The target is a DUF4387 domain-containing protein from Dictyoglomus.

Target sequence: MRHKLIDLAKVIRTKNSGPFILTIDIIFKDSYVYKRLKEIDYFSKVWWAQVYGINLDDVISVIYFDPVSAVKANIKRRVPSGSPGDTDVYGAQQHAPLLEVEIDV

Starting minibinder sequence: SEEERREARRAIRRELRFMREELEEEEGTGYEYVPPGEEAEELAEDDGLPPFMSPGTRIIVRALRREIRRLERLLEELQ

All structures and binding outcomes here are computed predictions, not measurements.

Q: Is the binder variant G30→D/I59→L predicted to bind worse than the starting design?

A: No, they're comparable, so the start remains the incumbent, the best design so far. In a binder loop, D30 adds a salt bridge to target R13 and packing against R13 and K15. In helix 3, I59 rests on target I27 and V68, whereas L59 only grazes K10 and V68. Opposing effects may cancel, but neither substitution is isolated.

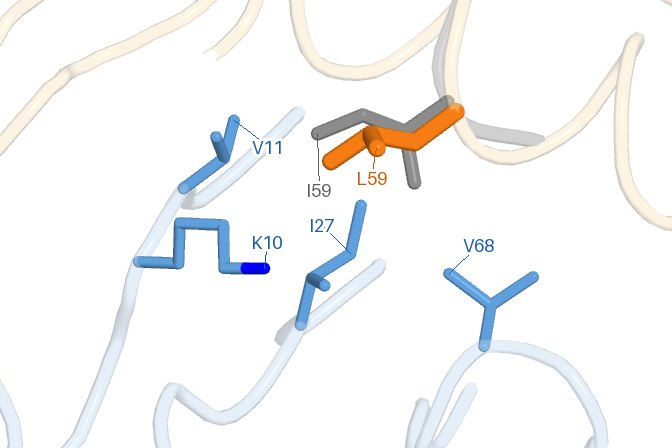
Binder I59→L, with the old side chain gray, the new one orange, and target K10, V11, I27 and V68 blue. In every panel, a dashed line is a polar contact in that particular model; the discussion ignores those that don't recur across predictions.

Q: Would dropping F18→W/Y31→E/I60→M from the panel mean missing a better predicted binder?

A: Yes, it is predicted to bind better and becomes the incumbent. In helix 1, W18 lies against target I63 and F65, where F18 only brushes I63. In helix 3, M60 keeps the contact with target I27 and adds R13 and F65. On the binder's strand, E31 retains the backbone hydrogen bond to target T14 but loses packing with A92 and H95. Fuller hydrophobic coverage plausibly outweighs that loss.

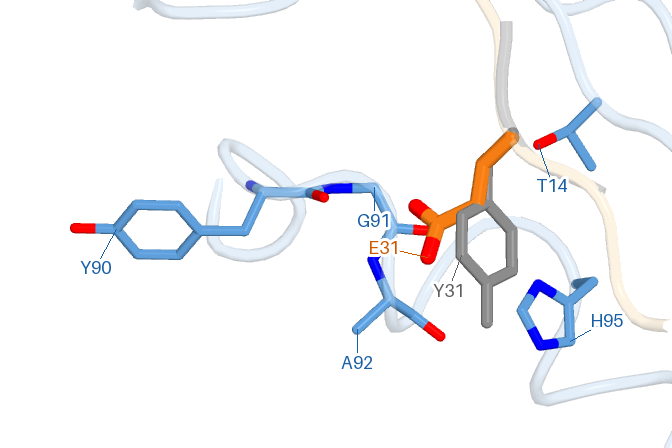
Binder Y31→E beside target T14, A92 and H95.

Q: Is G56→D/I59→E a weaker or stronger predicted partner for the target?

A: Far weaker, it appears, with no reliable binding pose. In the incumbent's helix 3, G56 sits near target V11, R13 and I27, while I59 covers target I27 and V68. Carboxylates are probably costly to bury on this largely nonpolar surface.

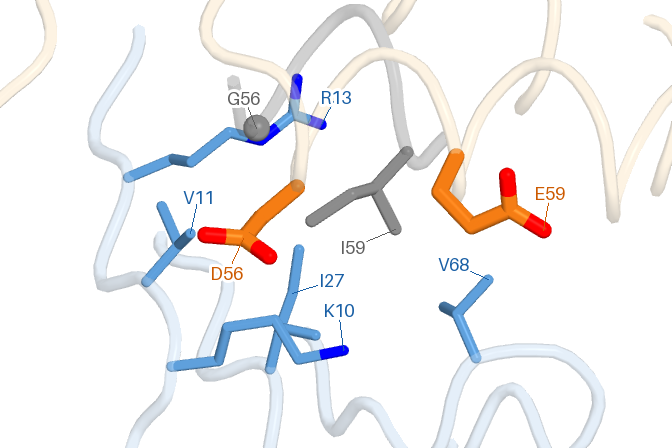
Binder G56→D/I59→E laid onto the earlier design's pose, near target V11, R13, I27 and V68.

Q: Is W18→L/M60→Q expected to bind worse than the incumbent?

A: Yes, far worse, and it cannot be placed on the target with confidence. The incumbent's W18 and M60 both meet target F65, from different helices. A smaller leucine and a polar glutamine may undermine that shared packing.

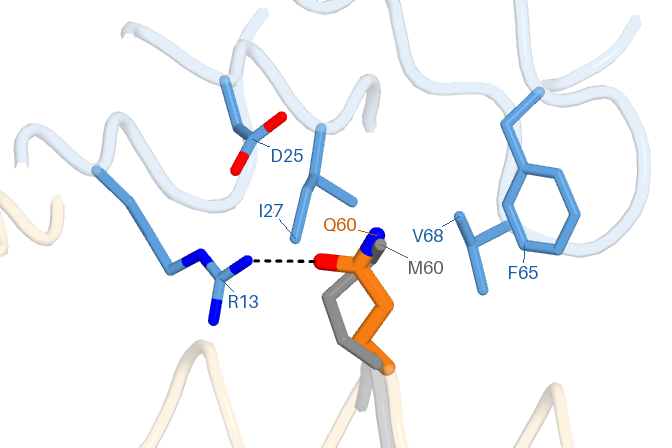
Binder M60→Q near target R13, I27, F65 and V68.

Q: Would leaving out W18→M/P35→Y mean missing a better predicted binder?

A: No, predicted binding falls sharply, and no dependable pose emerges. The incumbent's W18 covers target I63 and F65, while its loop residue P35 skims target I6, A9, K10 and V11. Another setback on replacing tryptophan suggests its broad ring matters, although the bulky tyrosine could also be responsible.

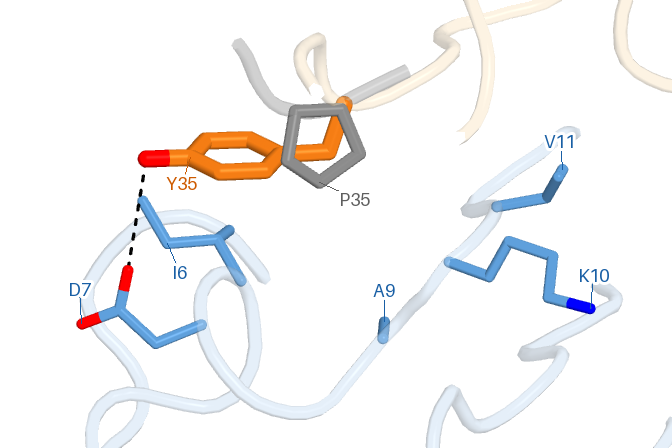
Binder P35→Y near target I6, A9, K10 and V11.

Q: Is G28→R/L64→Y modelled as a weaker or stronger partner?

A: Stronger, it appears, and both substitutions carry forward. Binder G28 has no lasting contact, whereas R28 makes a backbone hydrogen bond to target K15 and leans on S17, perhaps anchoring the loop. Binder Y64 meets target F65 as leucine does, now joined by binder A63. Meanwhile, binder E32 and Y33 lose packing with target V11 and I12, respectively.

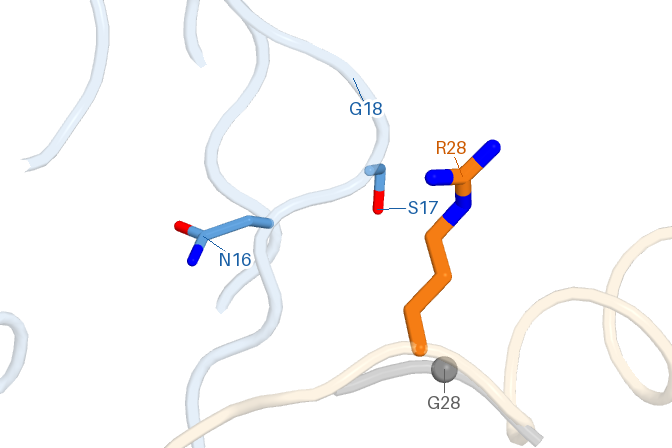
Binder G28→R beside target N16, S17 and G18.

Q: Is Y33→I/L43→W/E67→M predicted to bind worse than the incumbent?

A: Yes, much worse. Binder I33 keeps the backbone hydrogen bond to target I12 and contact with H95, but lacks tyrosine's reach to I6 and L99. Binder positions 43 and 67 still meet target K10 and P67, respectively, while the loop loses contacts with target N16 and S17. The missing aromatic ring is a plausible cause, though not an isolated one.

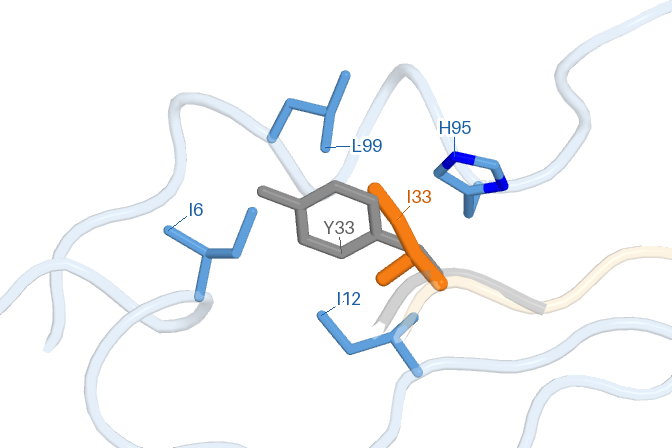
Binder Y33→I among target I6, I12, H95 and L99.

Q: Would dropping T57→A sacrifice a better predicted binder?

A: No, it is expected to bind about the same, so the incumbent stays. Alanine removes a hydrogen bond from helix 3 to target R13, and binder M60 and R28 lose some packing. Binder E32 gains a salt bridge to target R13 and contact with V11, which may compensate.

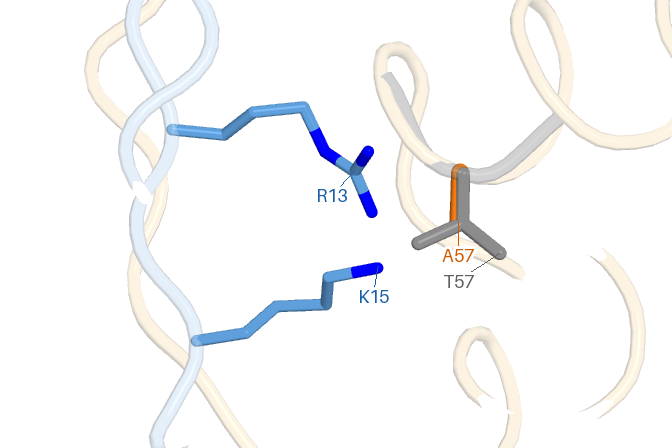
Binder T57→A near target R13 and K15.

Q: Is T29→Y a weaker or stronger predicted partner?

A: Apparently neither, and it is not retained. Binder T29 bonds backbone to backbone with target N16. Tyrosine instead hydrogen-bonds to target D25 and K72 and lies along R13, T14, K15 and D25, while binder R28 leaves target S17. The new contacts seem only to repay those lost.

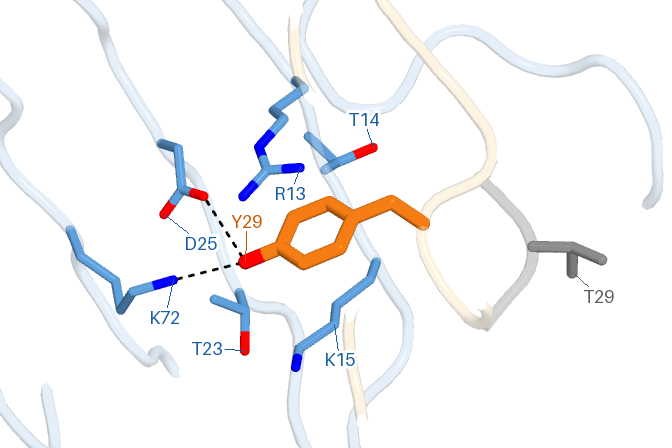
Binder T29→Y, with the old binder laid onto the new pose, near target R13, K15, D25 and K72.

Q: Is E25→D/M60→Q computed to bind worse than the incumbent?

A: Yes, far worse. In helix 1, D25 turns a faint contact with target K15 into a salt bridge. However, binder M60 spans target R13, I27, F65 and V68, and glutamine retains only I27. Both variants containing Q60 fare badly, suggesting a need for a nonpolar side chain, though neither tests it alone.

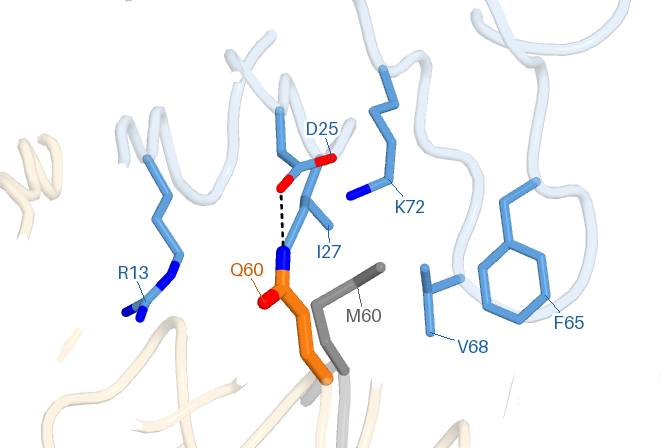
Binder M60→Q facing target R13, I27, F65 and V68.

Q: Would omitting P35→A mean missing a better predicted binder?

A: Yes, predicted binding improves, making this the incumbent. Binder P35 rests on target I6, whereas A35 packs against target K10 and forms a backbone-to-backbone hydrogen bond with it. Proline lacks an amide hydrogen, so alanine probably lets the strand pairing extend without tyrosine's bulk. Elsewhere, binder R28 replaces T29 in bonding to target N16, binder E32 regains target V11, and binder Y33 leaves target H95.

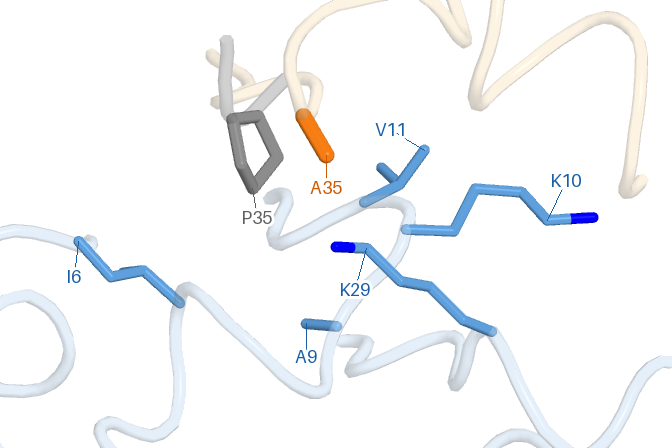
Binder P35→A beside target I6, K10 and V11.

Q: Is Y33→M/G56→R expected to be a weaker or stronger partner?

A: Much weaker, it appears, with no trustworthy pose. Methionine removes the ring that lies on target I6 and L99. Arginine puts bulk and positive charge where glycine sits close to target V11, R13 and I27. Either could explain the decline.

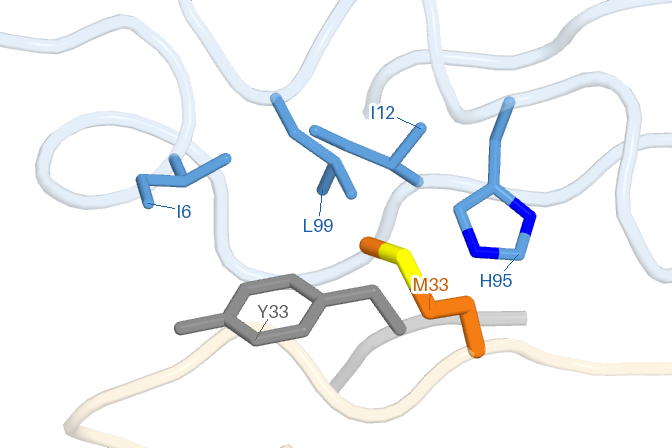
Binder Y33→M among target I6, I12, H95 and L99.

Q: Is E26→S/E38→D/Y64→F predicted to bind worse than the incumbent?

A: Yes, far worse. In helix 1, E26 forms salt bridges with target R13 and K15, despite the like charge of target D25 nearby. Serine offers only a backbone hydrogen bond to R13. Binder D38 and F64 preserve contact with target K10 and F65, respectively, so the lost charge pairing is the likeliest cause. Other contacts shift too, including binder I59 leaving target I27.

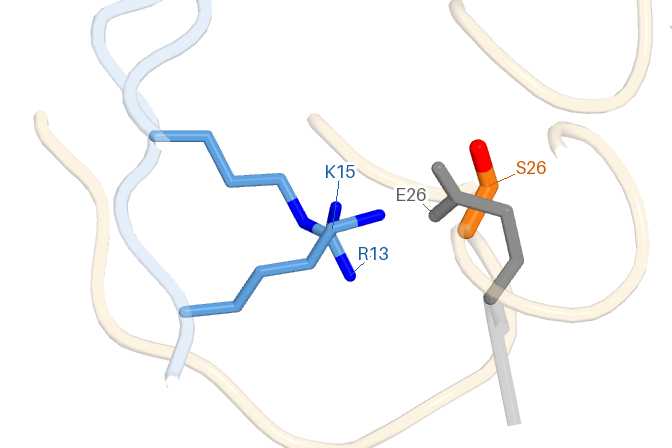
Binder E26→S near target R13 and K15.

Q: Would dropping G30→D, this time on its own, mean missing a better predicted binder?

A: No, predicted binding declines. Glycine hardly meets target T14 and K15, while aspartate gains a salt bridge to R13 and packing with K15. These contacts don't explain the result; the loop may prefer glycine's flexibility in this design.

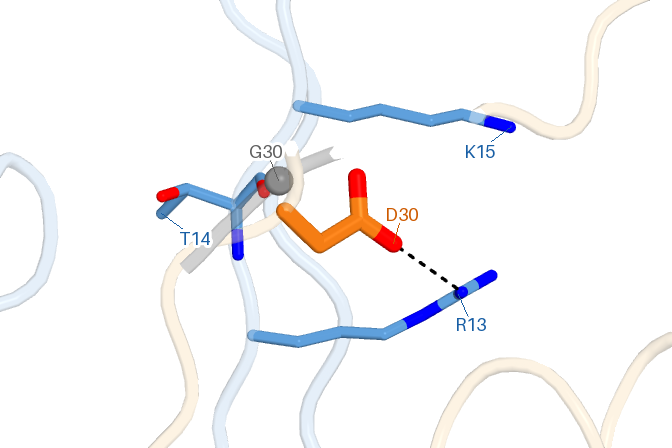
Binder G30→D beside target R13, T14 and K15.

Q: Is R28→I/E31→Y/A44→E a weaker or stronger modelled partner?

A: Apparently neither, so the incumbent stands. Binder position 28 trades a hydrogen bond to target N16 for packing with K15. Position 31 trades one to target Q94 for packing with A92, keeping its backbone bond to T14. Binder position 44 stays off the interface. The exchanges seem to balance.

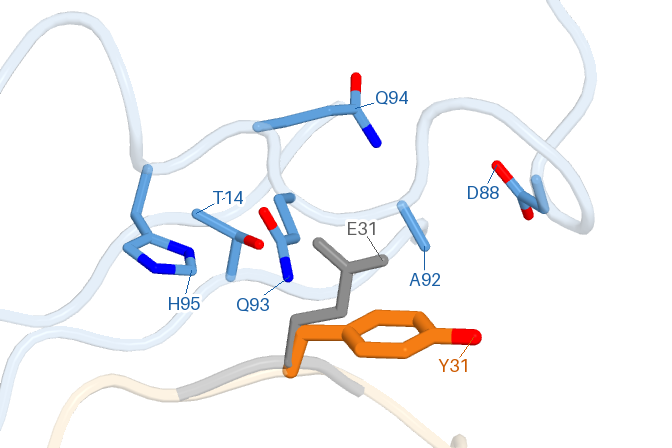
Binder E31→Y near target T14, A92 and Q94.

Q: Is T29→P/E38→V expected to bind worse than the incumbent?

A: No, it's predicted to be better and becomes the incumbent. Direct contacts explain little: binder position 29 still grazes target K15, and position 38, in helix 2, still meets target K10. Elsewhere, binder R28 gains a backbone hydrogen bond to target K15, binder Y33 regains packing with target I12, and binder E26 loses its salt bridge to K15. Proline may stiffen the loop in a useful shape, but valine could contribute too.

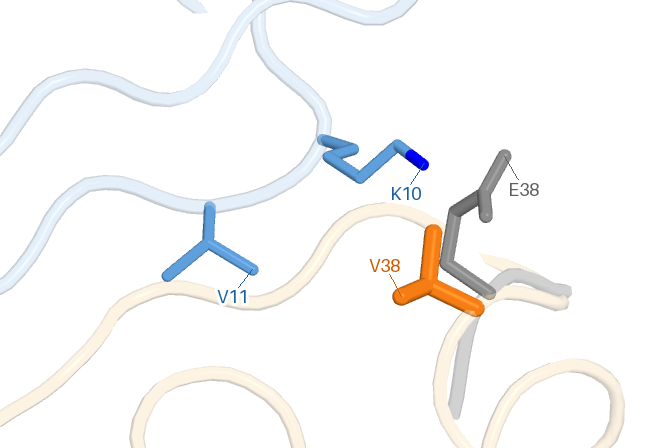
Binder E38→V beside target K10 and V11.

The best design overall carries F18→W/G28→R/T29→P/Y31→E/P35→A/E38→V/I60→M/L64→Y. It is predicted to bind far better than the start, with a confidently modelled interface.

Final sequence: SEEERREARRAIRRELRWMREELEEEERPGEEYVAPGVEAEELAEDDGLPPFMSPGTRIMVRAYRREIRRLERLLEELQ

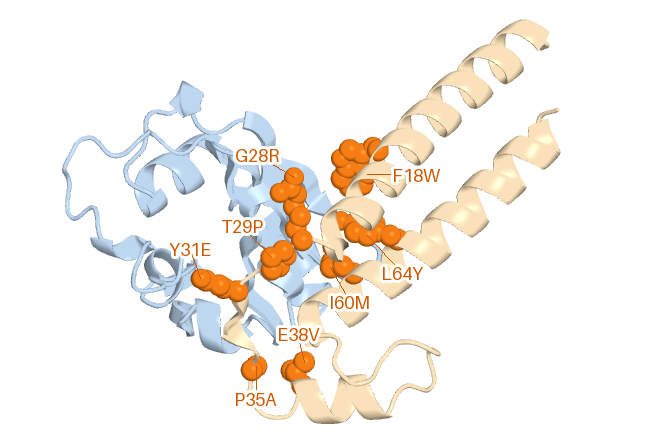
The final complex, with the target pale blue, the binder pale orange, and side chains that differ from the start as orange spheres.

For this target, the predictions favor backbone pairing from binder positions 31, 33 and 35 to target T14, I12 and K10. Position 31 accommodates glutamate or tyrosine, position 33 seems to need its aromatic ring against target I6 and L99, and position 35 does best with alanine.

They also favor hydrophobic cover over target I27, I63, F65 and V68, supplied by binder W18, I59, M60, A63 and Y64. Alongside, the binder's acidic E22 and E26 pair with target K72 and R13, and its R28 holds the loop against target K15, N16 and S17, though that arginine appears replaceable.

Judging mostly from combined substitutions, the predictions disfavor polar residues at binder positions 59 and 60, smaller side chains at 18 and 33, charged replacements for G56, and loss of the acid at 26. An added salt bridge, as G30→D shows, does not by itself ensure better predicted binding.